# Side-chain requirements for a minibinder against a pyrin domain

A surface that mixes exposed hydrocarbon with charge poses a double problem: a binder must cover the nonpolar atoms while compensating polar groups for the water they lose. The target here, a pyrin domain-containing protein from Percomorphaceae, presents such a surface, largely helical, with methionine, leucine and proline lying among acidic residues. All structures and binding effects described here are computed predictions, not measurements.

Target sequence: MATPADLLEILEDLADEEFEKFKWYLQQAEDLKDFPAISRSKLDNANRMTTVSELKETHNTDAVVVTIKVLKMIRRNDLVQRLSNINPQRADRTLLLGSQD

Starting minibinder, 93 residues: SATRYFFRQAFGIIAAGYDDGQDPQETLASYQQLYAEADADPNVDPQFKRAFKEMIDGYAEIAKEKDPDERKRRALANFSRFFDQYRAIRRAQ

The binder meets the target through its helices 1 and 4. Each round makes substitutions in the incumbent, the best design so far, and is judged against it. Target residues are labelled as such; all others are the binder's.

## The two contact helices

The first round puts proline in place of Arg8, arginine in place of Tyr18 and alanine in place of Arg87, and is predicted to render the binder far less potent. Originally, Arg8 forms salt bridges with target Asp6 and Glu9, Tyr18 rests on target Ser53, and Arg87 pairs with target Glu12. The variant cannot be placed reliably, so lost charge pairs and a proline-distorted helix 1 are only plausible causes.

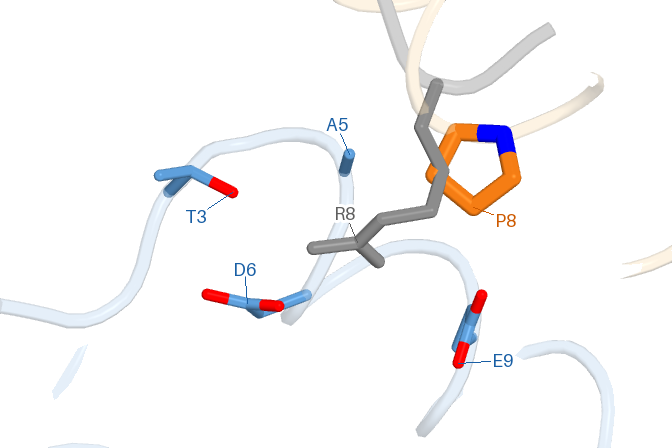
Proline in place of Arg8 near target Asp6 and Glu9, with the old side chain gray, the new orange and target residues blue. Throughout, dashed lines are the polar contacts of just the one model drawn; the discussion ignores those that don't recur across predictions.

With tyrosine in place of Phe83, on helix 4, the complex is expected to form far more readily. The ring still meets target Leu8, Glu12 and Met49, adds target Asn47 and Arg48, and hydrogen-bonds to target Glu12, which loses its salt bridge to Arg87. The hydroxyl apparently satisfies a polar neighbour without sacrificing nonpolar packing. This variant becomes the incumbent.

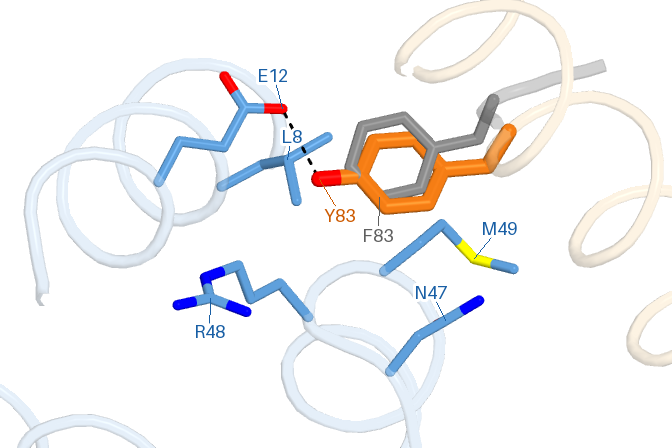
Tyrosine in place of Phe83, among target Leu8, Glu12, Asn47, Arg48 and Met49.

For leucine in place of Tyr18, arginine in place of Phe79 and proline in place of Arg90, predicted affinity is far lower. The old residues engage target Ser53, Met49 and Asp101, respectively, but the variant yields no trustworthy complex. A charge beside methionine or a proline within helix 4 could each be costly.

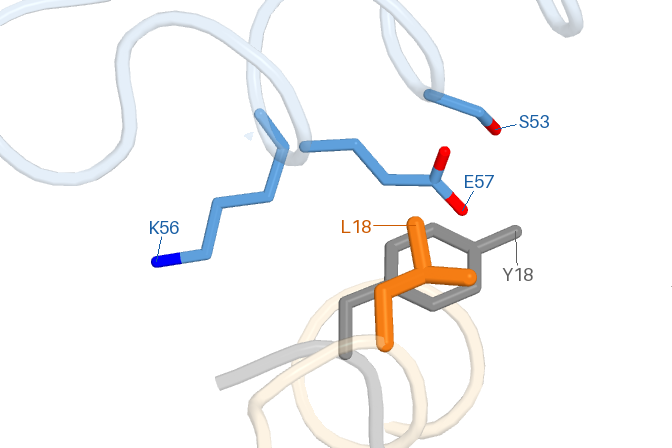
Leucine in place of Tyr18, near target Ser53, Lys56 and Glu57.

## The charged rim

The variant with tyrosine in place of Arg4 and histidine in place of Leu76 greatly underperforms the incumbent in modelled binding. Tyr4 offers target Glu9 a hydrogen bond and packing where arginine makes a salt bridge. His76 keeps target Met49 and hydrogen-bonds to target Thr50. The lost charge pair may matter, as may a polar ring against methionine.

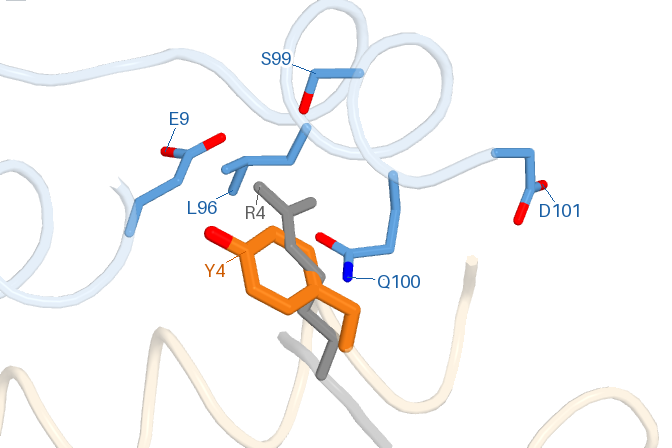
Tyrosine in place of Arg4, near target Glu9 and Ser99.

With asparagine in place of Gln9, phenylalanine in place of Tyr18 and glutamine in place of Arg87, we would expect binding on par with the incumbent's. Phe18 loses the hydrogen bond to target Ser53 but lies against target Val52, Ser53 and Lys56, perhaps an even exchange. Gln87 only grazes target Glu12, yet removes a positive charge near target Arg48. Position 9 makes no lasting contact. None is retained.

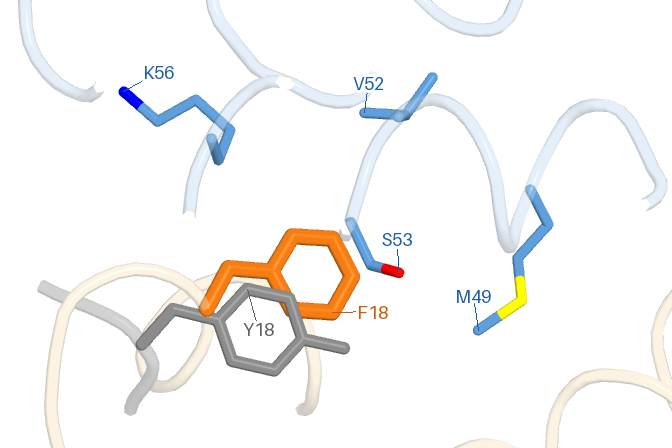
Phenylalanine in place of Tyr18, beside target Val52, Ser53 and Lys56.

Valine in place of Arg4 and asparagine in place of Asp19 are predicted to make the binder less potent. Helix 1 loses two salt bridges, from position 4 to target Glu9 and from position 19 to target Lys56. Valine finds no steady partner and asparagine makes only glancing contacts, so little appears to compensate.

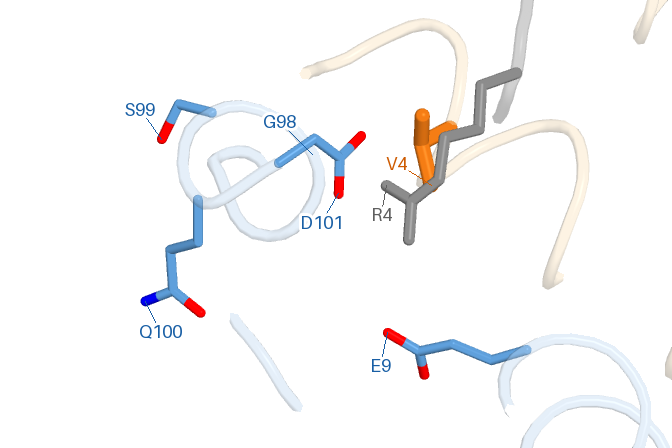
Valine in place of Arg4, near target Glu9 and Ser99.

Given asparagine in place of Asp19, leucine in place of Asp84 and alanine in place of Arg87, the modelled complex forms about as readily, and the incumbent stands. The bridge to target Lys56, the Asp84 hydrogen bond to target Asn47 and the Arg87 contact with target Glu12 all disappear. Tolerance of Asn19 here points to Val4 as the previous round's likelier liability.

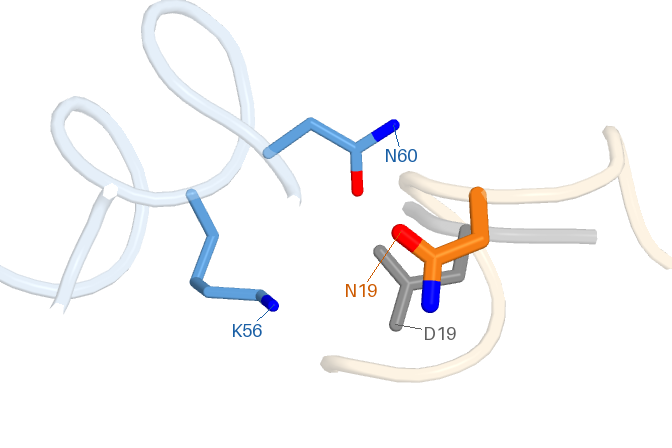
Asparagine in place of Asp19, near target Lys56 and Asn60.

## Around target Pro4 and Met49

For phenylalanine in place of Ile14, leucine in place of Ala15 and asparagine in place of Asp41, computed affinity is higher. Leu15 spans target Pro4 and Ser53, whereas alanine reaches only the proline. Phe14 brushes target Met49 and Ser53, Tyr18 gains a hydrogen bond to target Glu54, and the loop residue Asn41 has no steady partner. Fuller packing along helix 1 is a reasonable explanation, although no substitution is isolated. All three are carried forward.

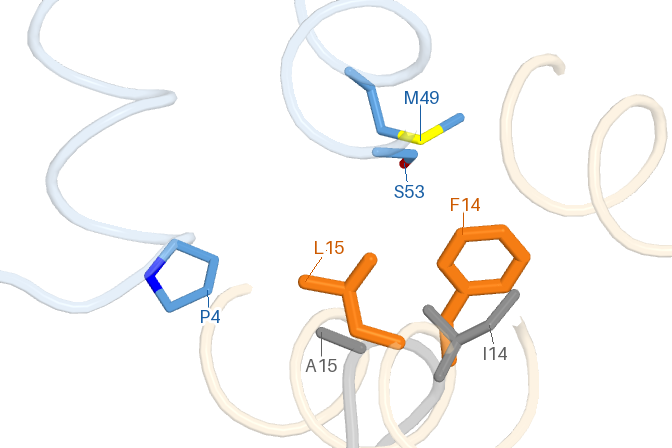
Leucine in place of Ala15 and phenylalanine in place of Ile14, near target Pro4, Met49 and Ser53.

The variant with leucine in place of Phe7, methionine in place of Phe79 and leucine in place of Arg90 falls far short of the incumbent in predicted binding. Leu7 scarcely reaches target Leu8, which the ring had covered, and Leu90 forfeits the incumbent's salt bridge to target Glu12. Met79 still meets target Met49, but Phe11 and Tyr18 lose contacts, suggesting a wider loosening.

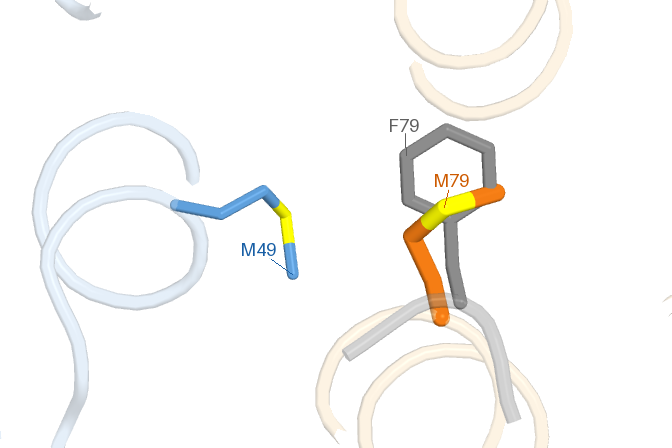
Methionine in place of Phe79, beside target Met49.

For methionine in place of Leu15, we would expect binding to match the incumbent's. Methionine preserves the contacts with target Pro4 and Ser53 and extends to target Lys56, while Tyr18 loses its hydrogen bond to target Glu54. Either nonpolar chain seems to fill this space adequately, and leucine stays.

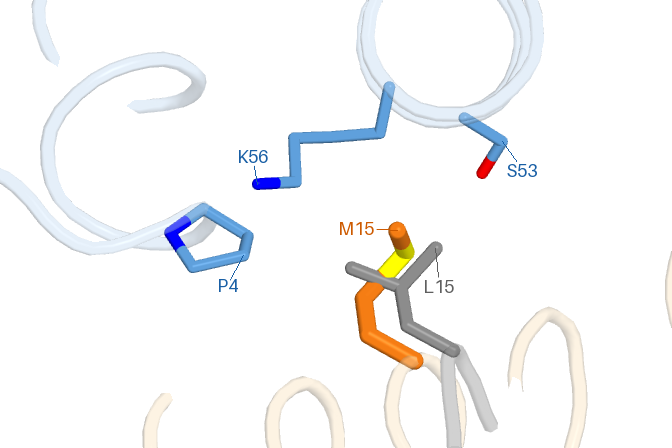
Methionine in place of Leu15, beside target Pro4, Ser53 and Lys56.

Arginine in place of Ser1, phenylalanine in place of Leu76 and glutamate in place of Asp84 are computed to leave the binder far less potent. Arg1 has no stable contact, and Glu84 preserves the hydrogen bond to target Asn47. Phe76 covers target Met49 as well as Thr50, but Tyr18 loses target Ser53 and Glu54, and Lys72 its bridge to target Glu57. The rigid ring may prise these neighbours away.

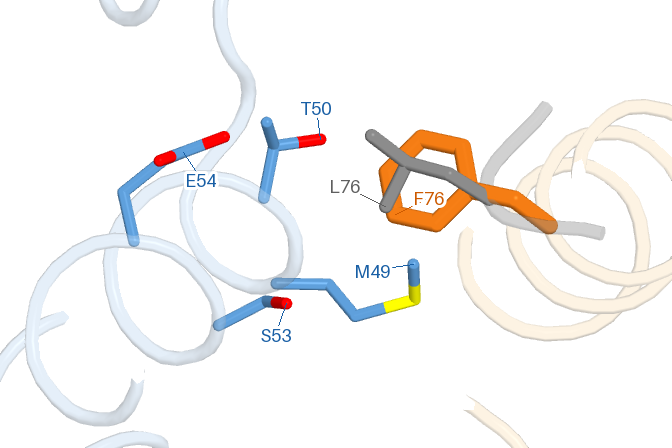
Phenylalanine in place of Leu76, near target Met49, Thr50, Ser53 and Glu54.

## The outer surface and polar flanks

With asparagine in place of Ser30 and leucine in place of Gln47, the complex is predicted to form about as readily. These positions, on helices 2 and 3, make no persistent target contact before or after, which probably explains the indifference. Neither substitution is kept.

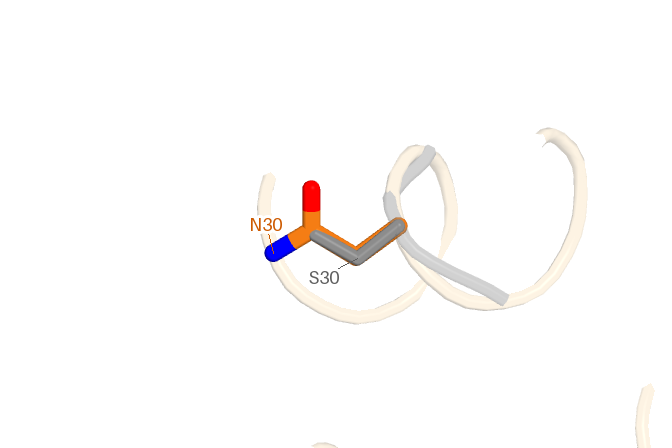
Asparagine in place of Ser30, with no target residue near enough to draw.

For tyrosine in place of Asp19, modelled affinity is lower. Aspartate in this incumbent sits against the like-charged target Glu57, whereas tyrosine leans on target Lys56. Neighbouring Tyr18, however, loses its hold on target Ser53 and Glu54, so the added bulk seems to cost more than removing the repulsion returns.

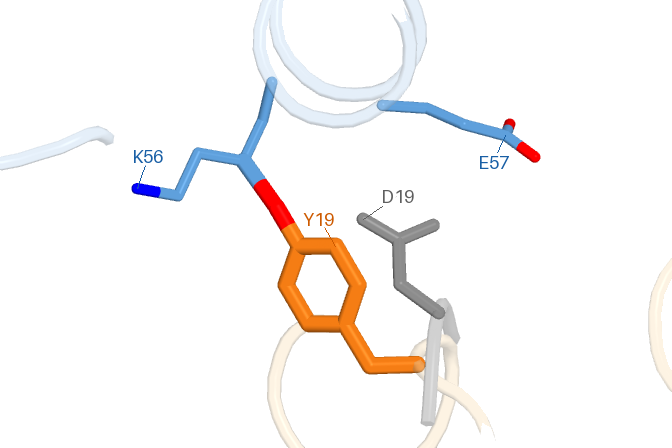
Tyrosine in place of Asp19, near target Lys56 and Glu57.

The variant with valine in place of Arg8 and glycine in place of Ser80 is predicted to underperform the incumbent by a wide margin. Valine retains target Ala5 but cannot pair with target Asp6 and Glu9. Glycine surrenders the hydrogen bond to target Asn47 and may also destabilize helix 4. Their shares of the loss cannot be separated.

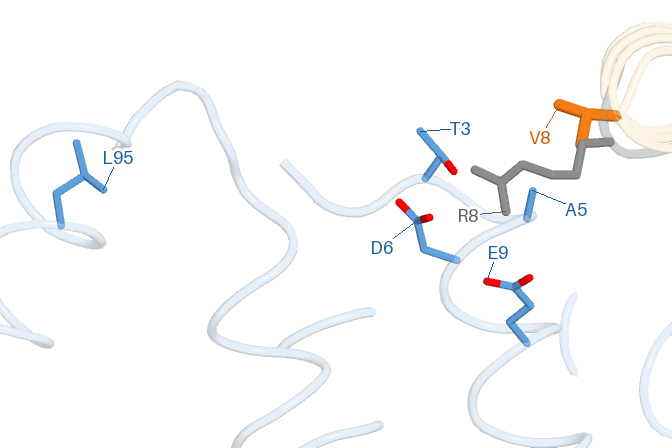
Valine in place of Arg8, near target Ala5, Asp6 and Glu9.

With aspartate in place of Asn43, arginine in place of Leu76 and isoleucine in place of Arg87, expected binding is level with the incumbent's. Arg76 keeps target Thr50, hydrogen-bonds to target Ser53 and bridges to target Glu54 and Glu57. Tyr18 loses target Ser53 and Glu54, so arginine may simply take over its partners. Ile87 hardly meets target Glu12, and Asp43 lies in a loop outside the interface. The incumbent remains.

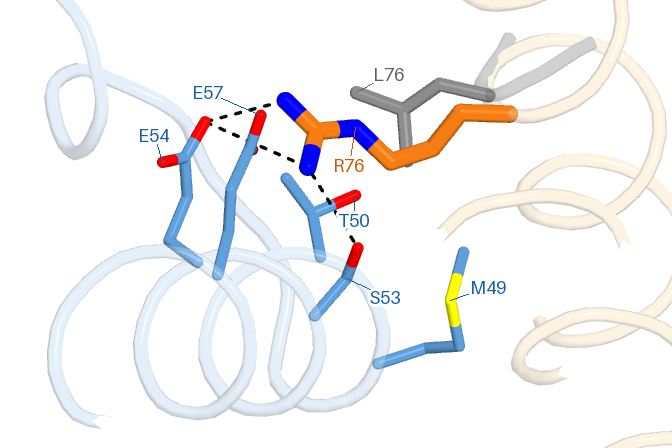
Arginine in place of Leu76, among target Thr50, Ser53, Glu54 and Glu57.

Histidine in place of Arg4 and arginine in place of Tyr5 are predicted to reduce the binder's potency. His4 hydrogen-bonds to target Glu9 without the former salt bridge, and Arg5 merely skims target Asp101. A positive charge moved one position along the helix apparently cannot replace the original.

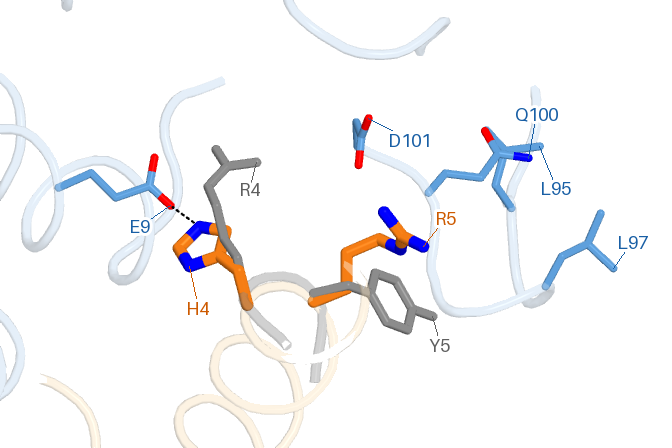
Histidine in place of Arg4 and arginine in place of Tyr5, near target Glu9 and Asp101.

## The aromatic centre and its borders

With isoleucine in place of Phe79, methionine in place of Tyr83 and lysine in place of Arg90, the complex is expected to form far less readily. Two rings that cover target Met49 are removed, along with the hydroxyl bonded to target Glu12, while lysine conserves the charge at position 90. The aromatic losses seem the likelier cause, but there is no dependable bound structure to confirm it.

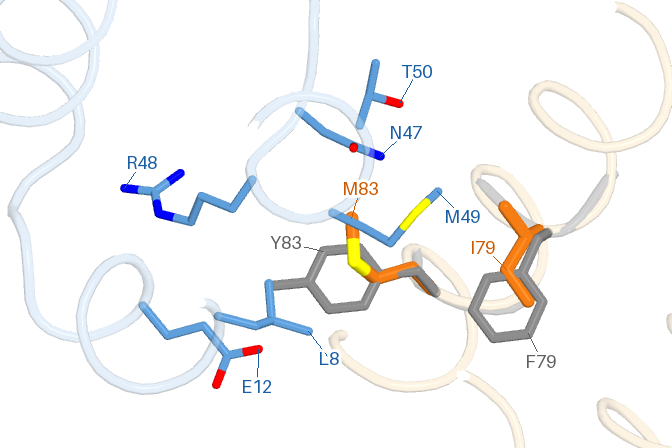
Methionine in place of Tyr83 and isoleucine in place of Phe79, overlaid on the earlier design's pose near target Leu8, Glu12 and Met49.

For alanine in place of Asp19 and serine in place of Asp84, predicted affinity is higher. Ala19 fits against target Lys56 and Glu57 without a repelling carboxylate, and Tyr18 gains packing with target Glu54. Position 84 gives up target Asn47, and Arg90 its bridge to target Glu12. Shedding two negative charges near an acidic target may help, but the earlier variant containing Asn19 and Leu84 brings no gain, so size or context probably matters too. Both substitutions enter the incumbent.

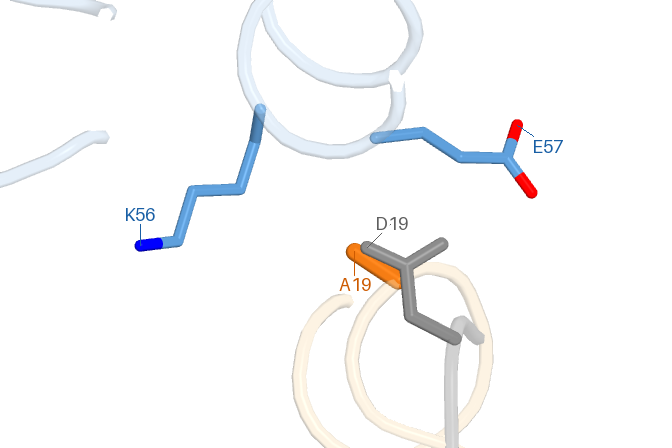
Alanine in place of Asp19, beside target Lys56 and Glu57.

The variant with tyrosine in place of Arg8 and histidine in place of Leu76 trails far behind the incumbent in computed binding. Tyr8 contacts target Ala5 and Leu8 and hydrogen-bonds to target Glu12, while His76 adds a hydrogen bond to target Ser53. These seem poor compensation for the lost bridges to target Asp6 and Glu9, although histidine may carry its own penalty.

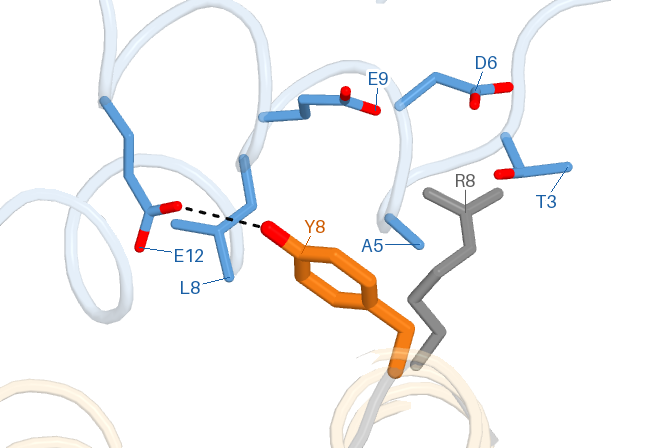
Tyrosine in place of Arg8, near target Ala5, Asp6, Leu8, Glu9 and Glu12.

## The interface as a whole

The best design overall combines Phe14, Leu15, Ala19, Asn41, Tyr83 and Ser84. It is predicted to bind far better than the start, through a confidently modelled interface.

Its sequence: SATRYFFRQAFGIFLAGYADGQDPQETLASYQQLYAEADANPNVDPQFKRAFKEMIDGYAEIAKEKDPDERKRRALANFSRFYSQYRAIRRAQ

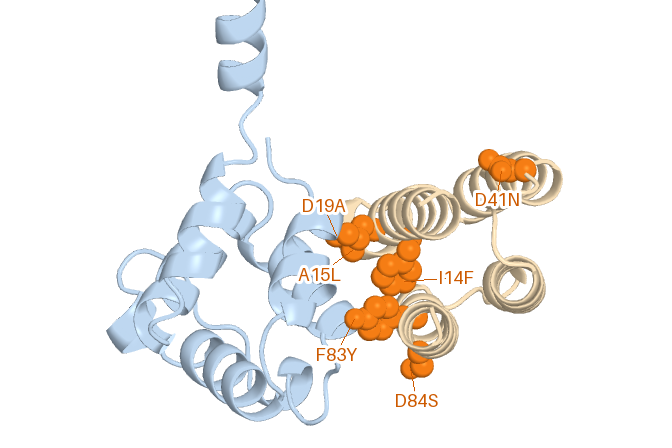
The final complex, with the target pale blue, the binder pale orange and side chains that differ from the start as orange spheres.

The predictions favor an aromatic centre, with Phe7, Phe11, Phe79 and Tyr83 covering the patch around target Leu8 and Met49. Tyrosine at 83, which also hydrogen-bonds to target Glu12, is the only gain traced to a single substitution. Beside this centre, they favor arginines at 4 and 8, facing the acidic patch of target Asp6 and Glu9. Every variant lacking either fares worse, though always with other substitutions present.

Further along helix 1, the models prefer leucine or methionine at 15, a ring at 18 against target Ser53, and a small neutral residue at 19. Position 76 accommodates leucine or flexible arginine, and position 87 tolerates several side chains. The predictions argue against tyrosine at 19 and, on the less direct evidence of combined substitutions, against rings at 76, loss of the central aromatics, and proline or glycine within the contact helices.